Q: How does a binder grip a mostly helical surface where charged side chains lie among small nonpolar patches? It has to cover the patches without stranding the charges away from water. Here the target is a contact-dependent growth inhibition system immunity protein from Streptomycetaceae, and the binder is a nanobody.

Target: MASPDGRPTRLVATAHALRRRPIGELTVEDMRLLIGQDVGLPQLLPLALNVLRDNPMAEGDMYEGDLLAAVLTRSPAVWATPSGLGPELRAIVSELTDLPPGLQQKVERFLTS

Starting nanobody: QVQLQESGGGLVQAGGSLRLSCAASGRTSIIIAIGWFRQAPGKEREFVAAILRRLGSTKYVDSVKGRFTISRDNSKNTVYLEMNSLKPEDTAVYYCGALTPDGTSLYEPSDYGYWGQGTQVTVSS

Predicted starting complex, target first:
């Protein structure tokens, strides 16, 4: 995404810089940011799901569960790809209870769509 | 890995009520949702209602909203379909199915991995 004068926005510049880093060095916040912008999904979603399997409420810089929220709100086409990622995410979130209302709504929408 | 058994079907007059049960056993932890479907002779199996195992969220086909209620008792691994104000067009074999992580849609019978044997519901005028 570029500003009206053609220069990259800070979000776009930050996402570009993070894409140059080795994937093994990415933090939860790095993944939250990039996934939320649909950047690097084939490489990042498996890593994010590994994190979420161990801690579904993993927190970047915004709030508890913000990584899960970024993952859950991808378009349905992302999960339609025969990658095994859809089944894995469904398995992870189907066990969750006692979620904050906004996150619960996203899980419900994901599981009932 | 999952076994489902329906019960509670029968013959009832229009306007009457029935309560169907779907008892799940085996590896019930892999169940995302239980769905009720029905199949009239010569027709395809169609969605009626579904409930998420853990969260308890429900979905219904429009033609049964306000008349049917799906609920669960997790302590018994059992899902219920309370059917009120029954009509002759509700006559069908009712099946419960289990949606597992490999399935995507609550509404599509082909996405359900496990099924019960079915229970007949007949609504006479």
């Amino acid at each position: 995404m570029a500003s009206p004068d053609g220069r990259p926005t800070r979000l776009v510049a930050t996402a570009h810089a993070l894409r140059r880093r080795p994937i093994g060095e990415l933090t939860v916040e790095d993944m939250r940011l990039l996934i939320g912008q649909d950047v690097g999904l084939p490489q990042l979603l498996p890593l994010a799901l590994n994190v979420l399997r161990d801690n579904p409420m993993a927190e970047g810089d915004m709030y508890e569960g913000d990584l899960l929220a970024a993952v859950l709100t991808r378009s349905p086409a992302v999960w339609a790809t025969p990658s095994g990622l859809g089944p894995e995410l469904r398995a992870i979130v189907s066990e969750l209870t006692d979620l904050p209302p906004g996150l619960q709504q996203k899980v419900e929408r994901f599981l009932t769509s | 890995q999952v076994q489902l058994q329906e019960s509670g079907g029968g013959l009832v007059q229009a306007g009457g009520s029935l309560r169907l049960s779907c008892a799940a056993s085996g590896r019930t932890s892999i169940i995302i949702a239980i769905g009720w479907f029905r199949q009239a002779p010569g027709k395809e199996r169609e969605f009626v209602a579904a409930i998420l195992r853990r969260l308890g969220s429900t979905k219904y086909v429009d033609s049964v909203k306000g008349r049917f209620t799906i609920s669960r008792d997790n302590s018994k691994n059992t899902v219920y379909l309370e059917m009120n104000s029954l009509k002759p067009e509700d006559t069908a074999v009712y099946y419960c199915g289990a949606l597992t992580p490999d399935g995507t849609s609550l509404y599509e019978p082909s996405d359900y991995g496990y099924w019960g044997q079915g229970t007949q519901v007949t609504v006479s005028s």

A: The structures and the effect of every edit are computed, not measured. Numbering runs sequentially along each chain, with no antibody scheme. In the starting model, the binder's CDR1 loop meets target R90, S94 and L111. CDR2 lies along the target from S94 to T112, and CDR3 reaches target P87, R90, A91 and T112.

Q: What does R53→K/S57→A/K59→R do to the starting nanobody?

A: This mutant is predicted to bind far worse. All three positions are in CDR2, where R53 forms a salt bridge with target E95, S57 hydrogen-bonds to target E108, and K59 rests against target T112. Alanine lacks serine's hydroxyl, and the other edits reshape charged side chains. The mutant cannot be placed reliably on the target, and no single edit can be blamed.

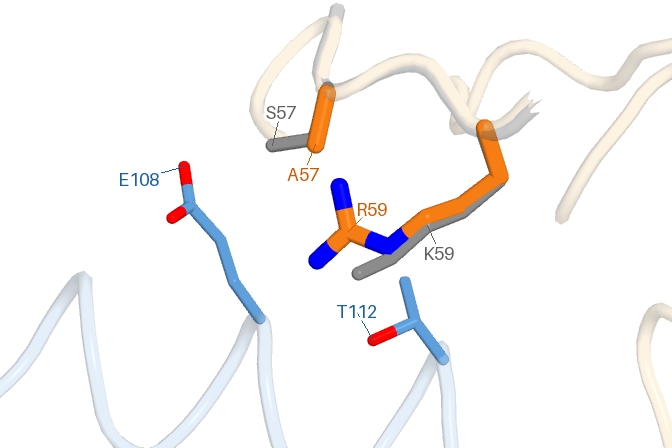
K59→R and S57→A are laid onto the earlier pose near target E108 and T112, with old side chains gray, new ones orange and target residues blue. The close-ups each come from a single predicted structure, whose polar contacts are dashed; the discussion ignores those that don't recur across predictions.

Q: What about L52→F alone?

A: Predicted binding is greatly reduced. In CDR2, L52 fits against target L111 and T112, while the phenylalanine mutant has no dependable bound structure. Both side chains are nonpolar, so shape is the likely problem: a broad, rigid ring may not fit where leucine does.

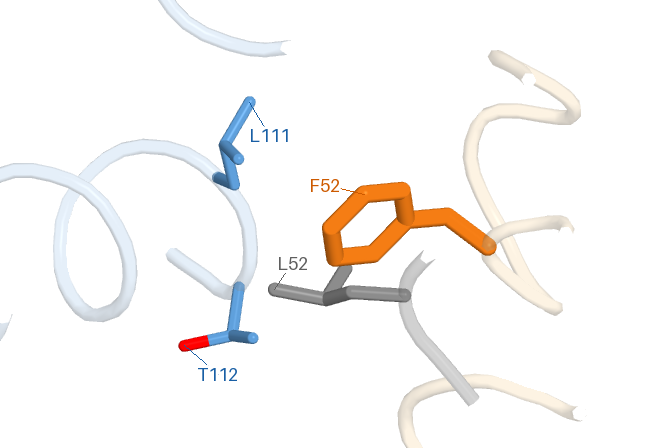
L52→F is shown beside target L111 and T112.

Q: And L52→Y/D102→Y/S110→D?

A: It is strongly disfavored by the calculation. Before the edits, D102 in CDR3 only grazes target P87 and R90, and binder S110 has no lasting contact. The new contacts are uncertain, but another ring at 52, facing target L111 and T112, is a reasonable suspect given the phenylalanine result.

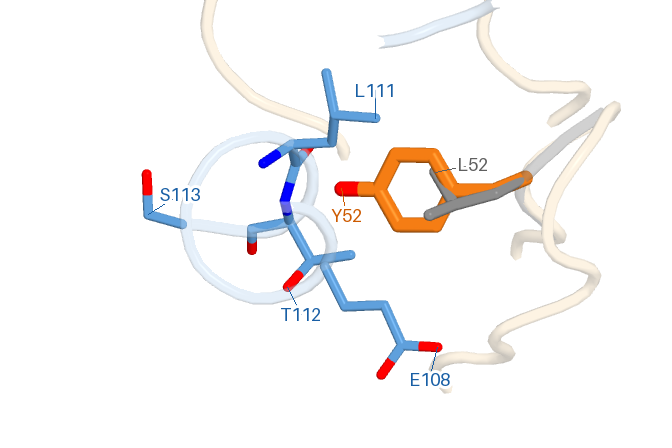
L52→Y is overlaid on the earlier pose with target E108, L111, T112 and S113.

Q: How does S57→T/P101→W/D102→E fare?

A: It is predicted to bind much worse. P101 in CDR3 nestles against target P87 and A91, and its backbone hydrogen-bonds to target R90. Tryptophan adds bulk and removes proline's restraint on the loop, whereas the other edits preserve a hydroxyl and a negative charge. With no trustworthy arrangement for the mutant, their effects cannot be separated.

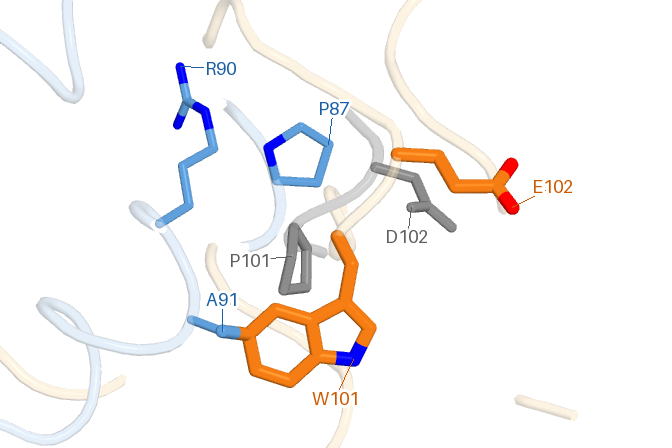
P101→W and D102→E appear with target P87, R90 and A91.

Q: What happens with S57→K/G103→A/Y107→H?

A: Predicted binding is sharply reduced, and the nanobody's position becomes uncertain. Each original residue makes a hydrogen bond: S57 to target E108, the G103 backbone to target R90, and Y107 to the backbone of target T112. Lysine might seem a good partner for E108, but any attraction is evidently not enough in this combination.

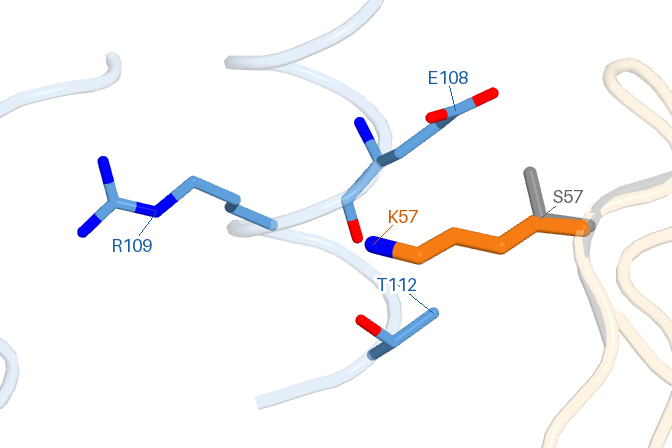
S57→K is superimposed on the earlier pose near target E108, R109 and T112.

Q: What does L55→D do?

A: The calculation strongly disfavors it. L55 in CDR2 lies against target Q104 and V107, and no convincing complex emerges with aspartate. A short, charged side chain would cover valine poorly and be costly to take out of water, which probably explains the loss.

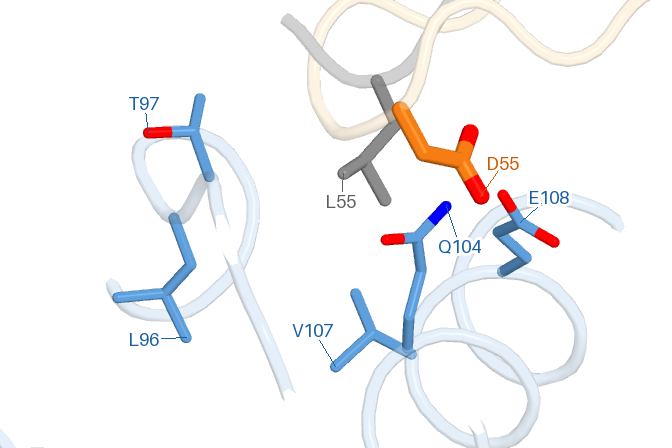
L55→D is laid onto the earlier pose near target Q104, V107 and E108.

Q: And R54→Y?

A: This mutant is predicted to bind far worse. R54 in CDR2 runs along target S94, E95 and T97 and forms a salt bridge with E95. Tyrosine's contacts cannot be assigned, but it has neither the positive charge nor the flexibility that appear to suit this spot.

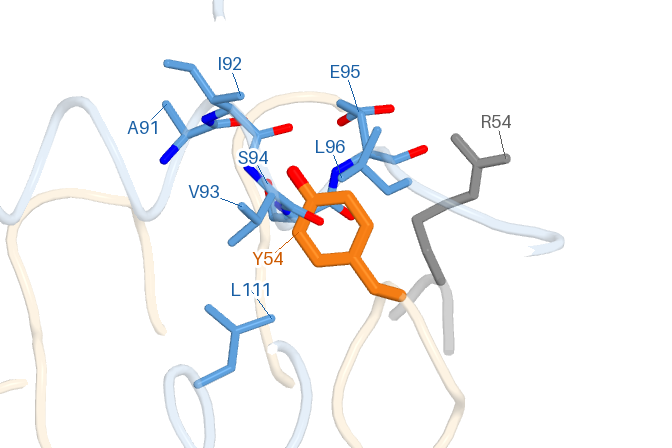
R54→Y is overlaid on the earlier pose beside target S94, E95 and L96.

Q: What about S57→T by itself?

A: Predicted binding is greatly improved, and this mutant replaces the start as the running best. Like serine, T57 touches target E108 and hydrogen-bonds to it, so the contacts alone do not explain the gain. The added methyl may hold the hydroxyl in a useful orientation or fill a little space. The result also points to P101→W, D102→E or both as the trouble in the earlier mutant containing T57.

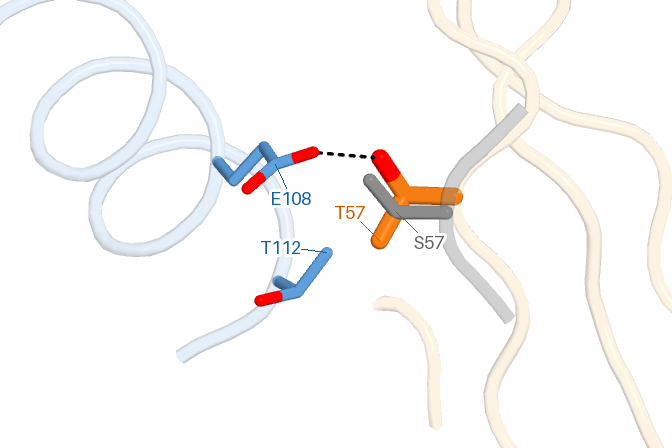
S57→T is shown with target E108 and T112.

Q: With T57 in place, what does I32→V/R54→W/K59→L do?

A: It is heavily disfavored by the calculation. In the running best, I32 in CDR1 touches target R90 and S94, R54 pairs with target E95, and K59 meets target T112. The mutant has no reliable placement. Trading the charge at 54 for a ring echoes R54→Y, although the other edits may contribute.

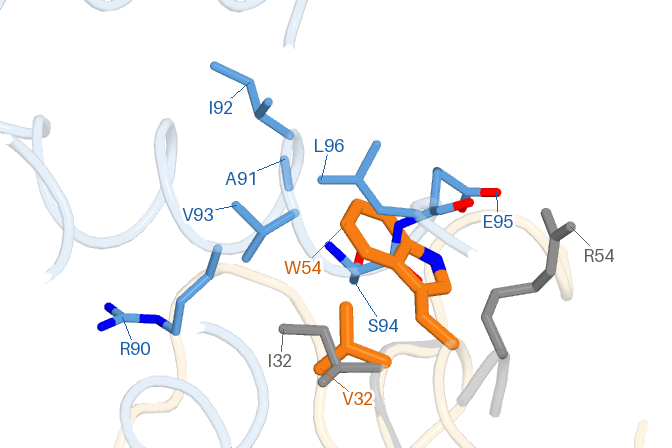
R54→W and I32→V are set on the earlier pose near target R90, S94 and E95.

Q: How about S29→T/I32→V/G103→A?

A: Predicted binding is much reduced. S29 in CDR1 only brushes target E95, while I32 and the G103 backbone both engage target R90. Valine shortens the side chain at 32, and alanine restricts backbone shapes open to glycine. Either could disturb the fit around R90, but the modelled complex is too uncertain to say.

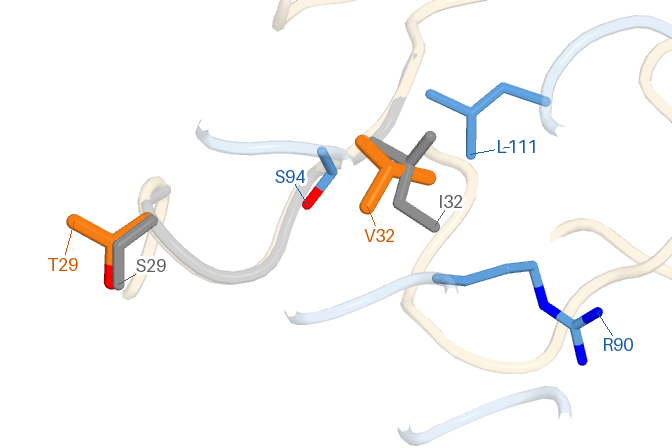
I32→V and S29→T are laid onto the earlier pose with target R90, S94 and L111.

Q: What does T104→Y do?

A: It is predicted to bind worse. T104 in CDR3 scarcely reaches target R90, whereas tyrosine lies against both A80 and R90 of the target. These contacts do not explain the decline, and they show that touching more of the target need not help.

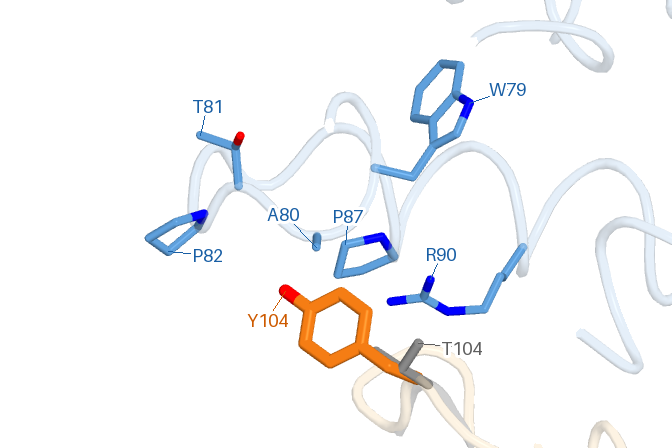
T104→Y is shown among target residues including W79, A80 and R90.

Q: And L106→N?

A: The calculation disfavors it by a wide margin. L106 in CDR3 rests on target T112. Asparagine keeps that contact and adds a hydrogen bond to the backbone of target L111. However, binder Y107 loses its hydrogen bond to the T112 backbone, and binder K59 trades its packing on T112 for a bond to that backbone. The new polar contacts apparently cannot make up for the arrangement that leucine supports.

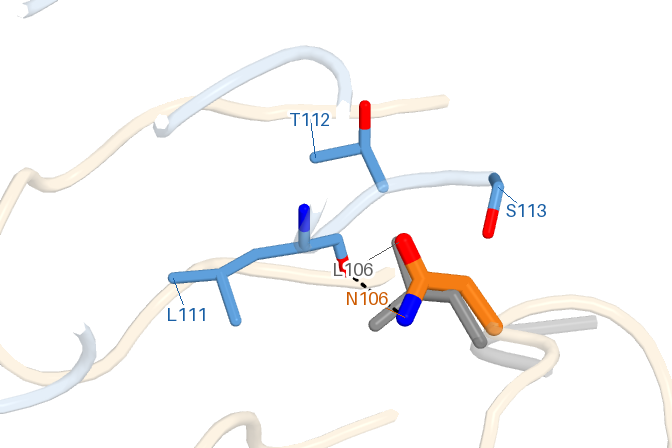
L106→N appears beside target L111, T112 and S113.

Q: What happens with Y107→G?

A: Predicted binding is greatly reduced. Y107 in CDR3 leans on target T112 and hydrogen-bonds to its backbone, while glycine makes no persistent contact. Binder K59 also loses its hold on T112. Binder R54 gains a hydrogen bond to the backbone of target E95, which seems too little compensation.

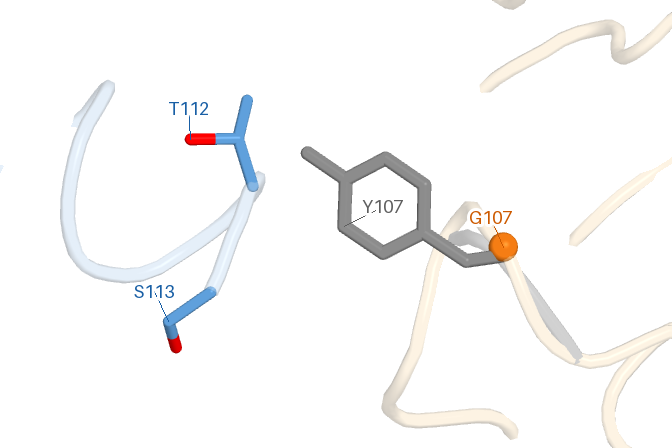
Y107→G is shown with target T112 and S113.

Q: What about T57→V?

A: This mutant is predicted to bind much worse. Valine has nearly threonine's shape and still touches target E108, but a methyl replaces the hydroxyl and the hydrogen bond disappears. That suggests the glutamate needs a polar partner, and that branching alone does not account for threonine's advantage.

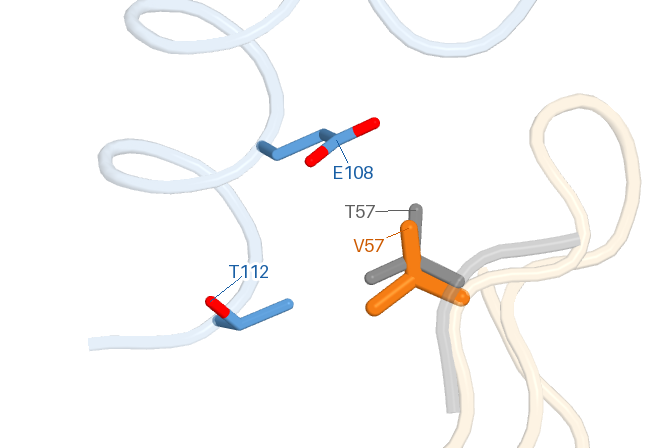
T57→V appears next to target E108 and T112.

Q: How does R54→K/D102→Y/T104→R fare?

A: It is predicted to bind better and becomes the running best, with T57 retained. K54 preserves arginine's contacts with target S94, E95 and T97, including the salt bridge. In CDR3, where the old residues only skimmed the surface, Y102 now sits against target P87 and R104 against target A80. R104 also comes close to the like charge of target R90, a possible cost. The extra packing may help, but no edit can be credited individually.

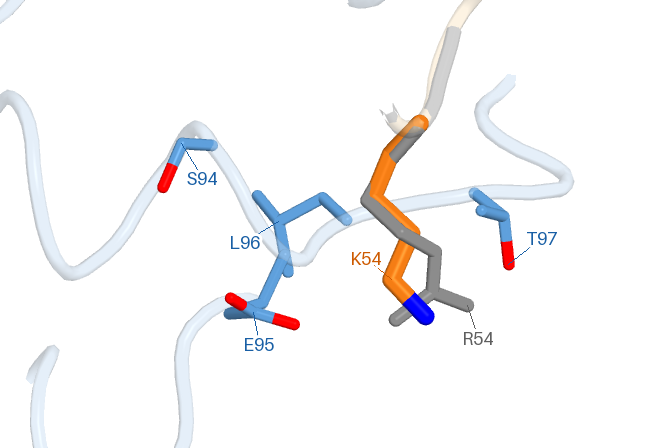
R54→K is shown with target S94, E95, L96 and T97.

Q: From there, what does I30→T/T57→S/R104→T do?

A: Predicted binding is sharply reduced. Position 30 in CDR1 has no stable contact either way, and S57 still hydrogen-bonds to target E108. T104 gives up target A80 and only grazes R90, L111 and S113. Elsewhere, binder I32 gains contact with target L111, but K54 loses its salt bridge to target E95 and Y107 its hydrogen bond to target T112. Undoing the favorable threonine at 57 probably contributes.

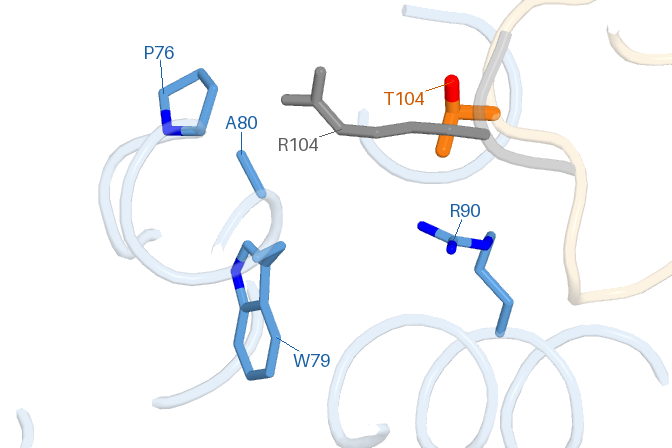
R104→T appears with target P76, W79, A80 and R90.

Q: And I32→Y/K59→A/L106→E?

A: It is strongly disfavored by the calculation, with no credible bound arrangement. Tyrosine adds bulk where I32 meets target R90 and S94. Around target T112, alanine removes most of the side chain at 59, and glutamate puts a charge in place of the nonpolar L106. Any of these could be responsible.

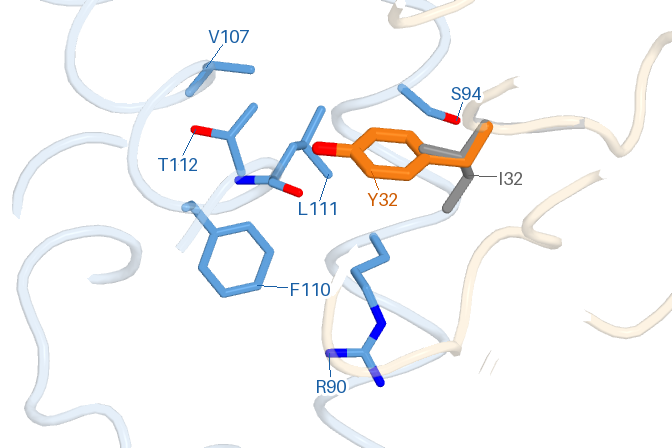
I32→Y is overlaid on the earlier pose near target R90, S94 and L111.

Q: What does L52→V/R53→K/Y107→F do?

A: It is predicted to bind far worse, conservative though the edits look. Valine has less reach toward target L111 and T112, lysine alters the group that pairs with target E95, and phenylalanine drops the hydroxyl from a residue that hydrogen-bonds to the T112 backbone. The mutant's contacts are unresolved, so these remain possible causes.

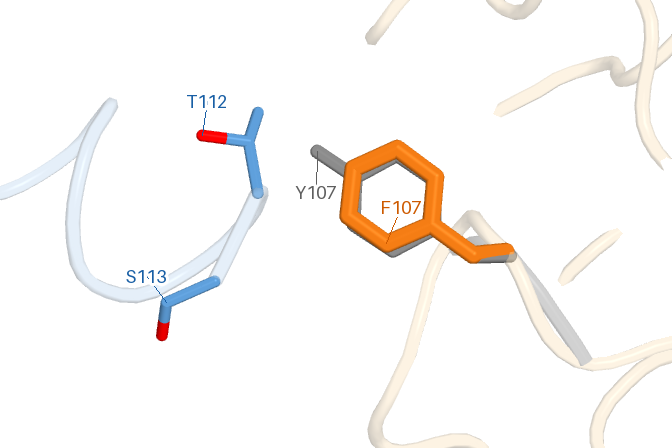
Y107→F is laid onto the earlier pose beside target T112 and S113.

Q: Which design is best overall?

A: The one carrying R54→K/S57→T/D102→Y/T104→R. It is predicted to bind far better than the start, and its interface is modelled with confidence.

Final nanobody: QVQLQESGGGLVQAGGSLRLSCAASGRTSIIIAIGWFRQAPGKEREFVAAILRKLGTTKYVDSVKGRFTISRDNSKNTVYLEMNSLKPEDTAVYYCGALTPYGRSLYEPSDYGYWGQGTQVTVSS

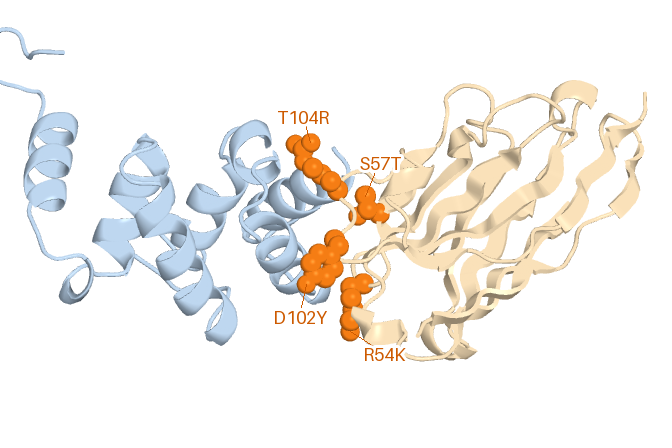
The whole final complex shows the target in pale blue and the binder in pale orange, with side chains that differ from the start as orange spheres.

Q: So what does this target want from a binder?

A: In CDR2, the predictions favor polar partners for the target's glutamates and leucines for its nonpolar patches. The clearest preference is threonine at 57, offering a hydroxyl to target E108. Position 54 suits lysine or arginine, joining R53 at target E95, while L52 covers target L111 and T112, and L55 covers target V107.

In CDR3, they favor L106 and Y107 around target T112, where binder K59 also sits. Y102 and R104 extend the interface to target P87 and A80, though they are favored only as a set with K54. Binder I32, P101 and G103 surround target R90. The case for keeping those three, like R53 and K59, rests on their contacts and on mutants with several edits.

The predictions argue against rings at 52 or 54, aspartate at 55, valine at 57, tyrosine at 104, asparagine at 106 and glycine at 107. Overall, they favor preserving the close nonpolar fit while giving target E95 a positive charge and target E108 a hydrogen bond.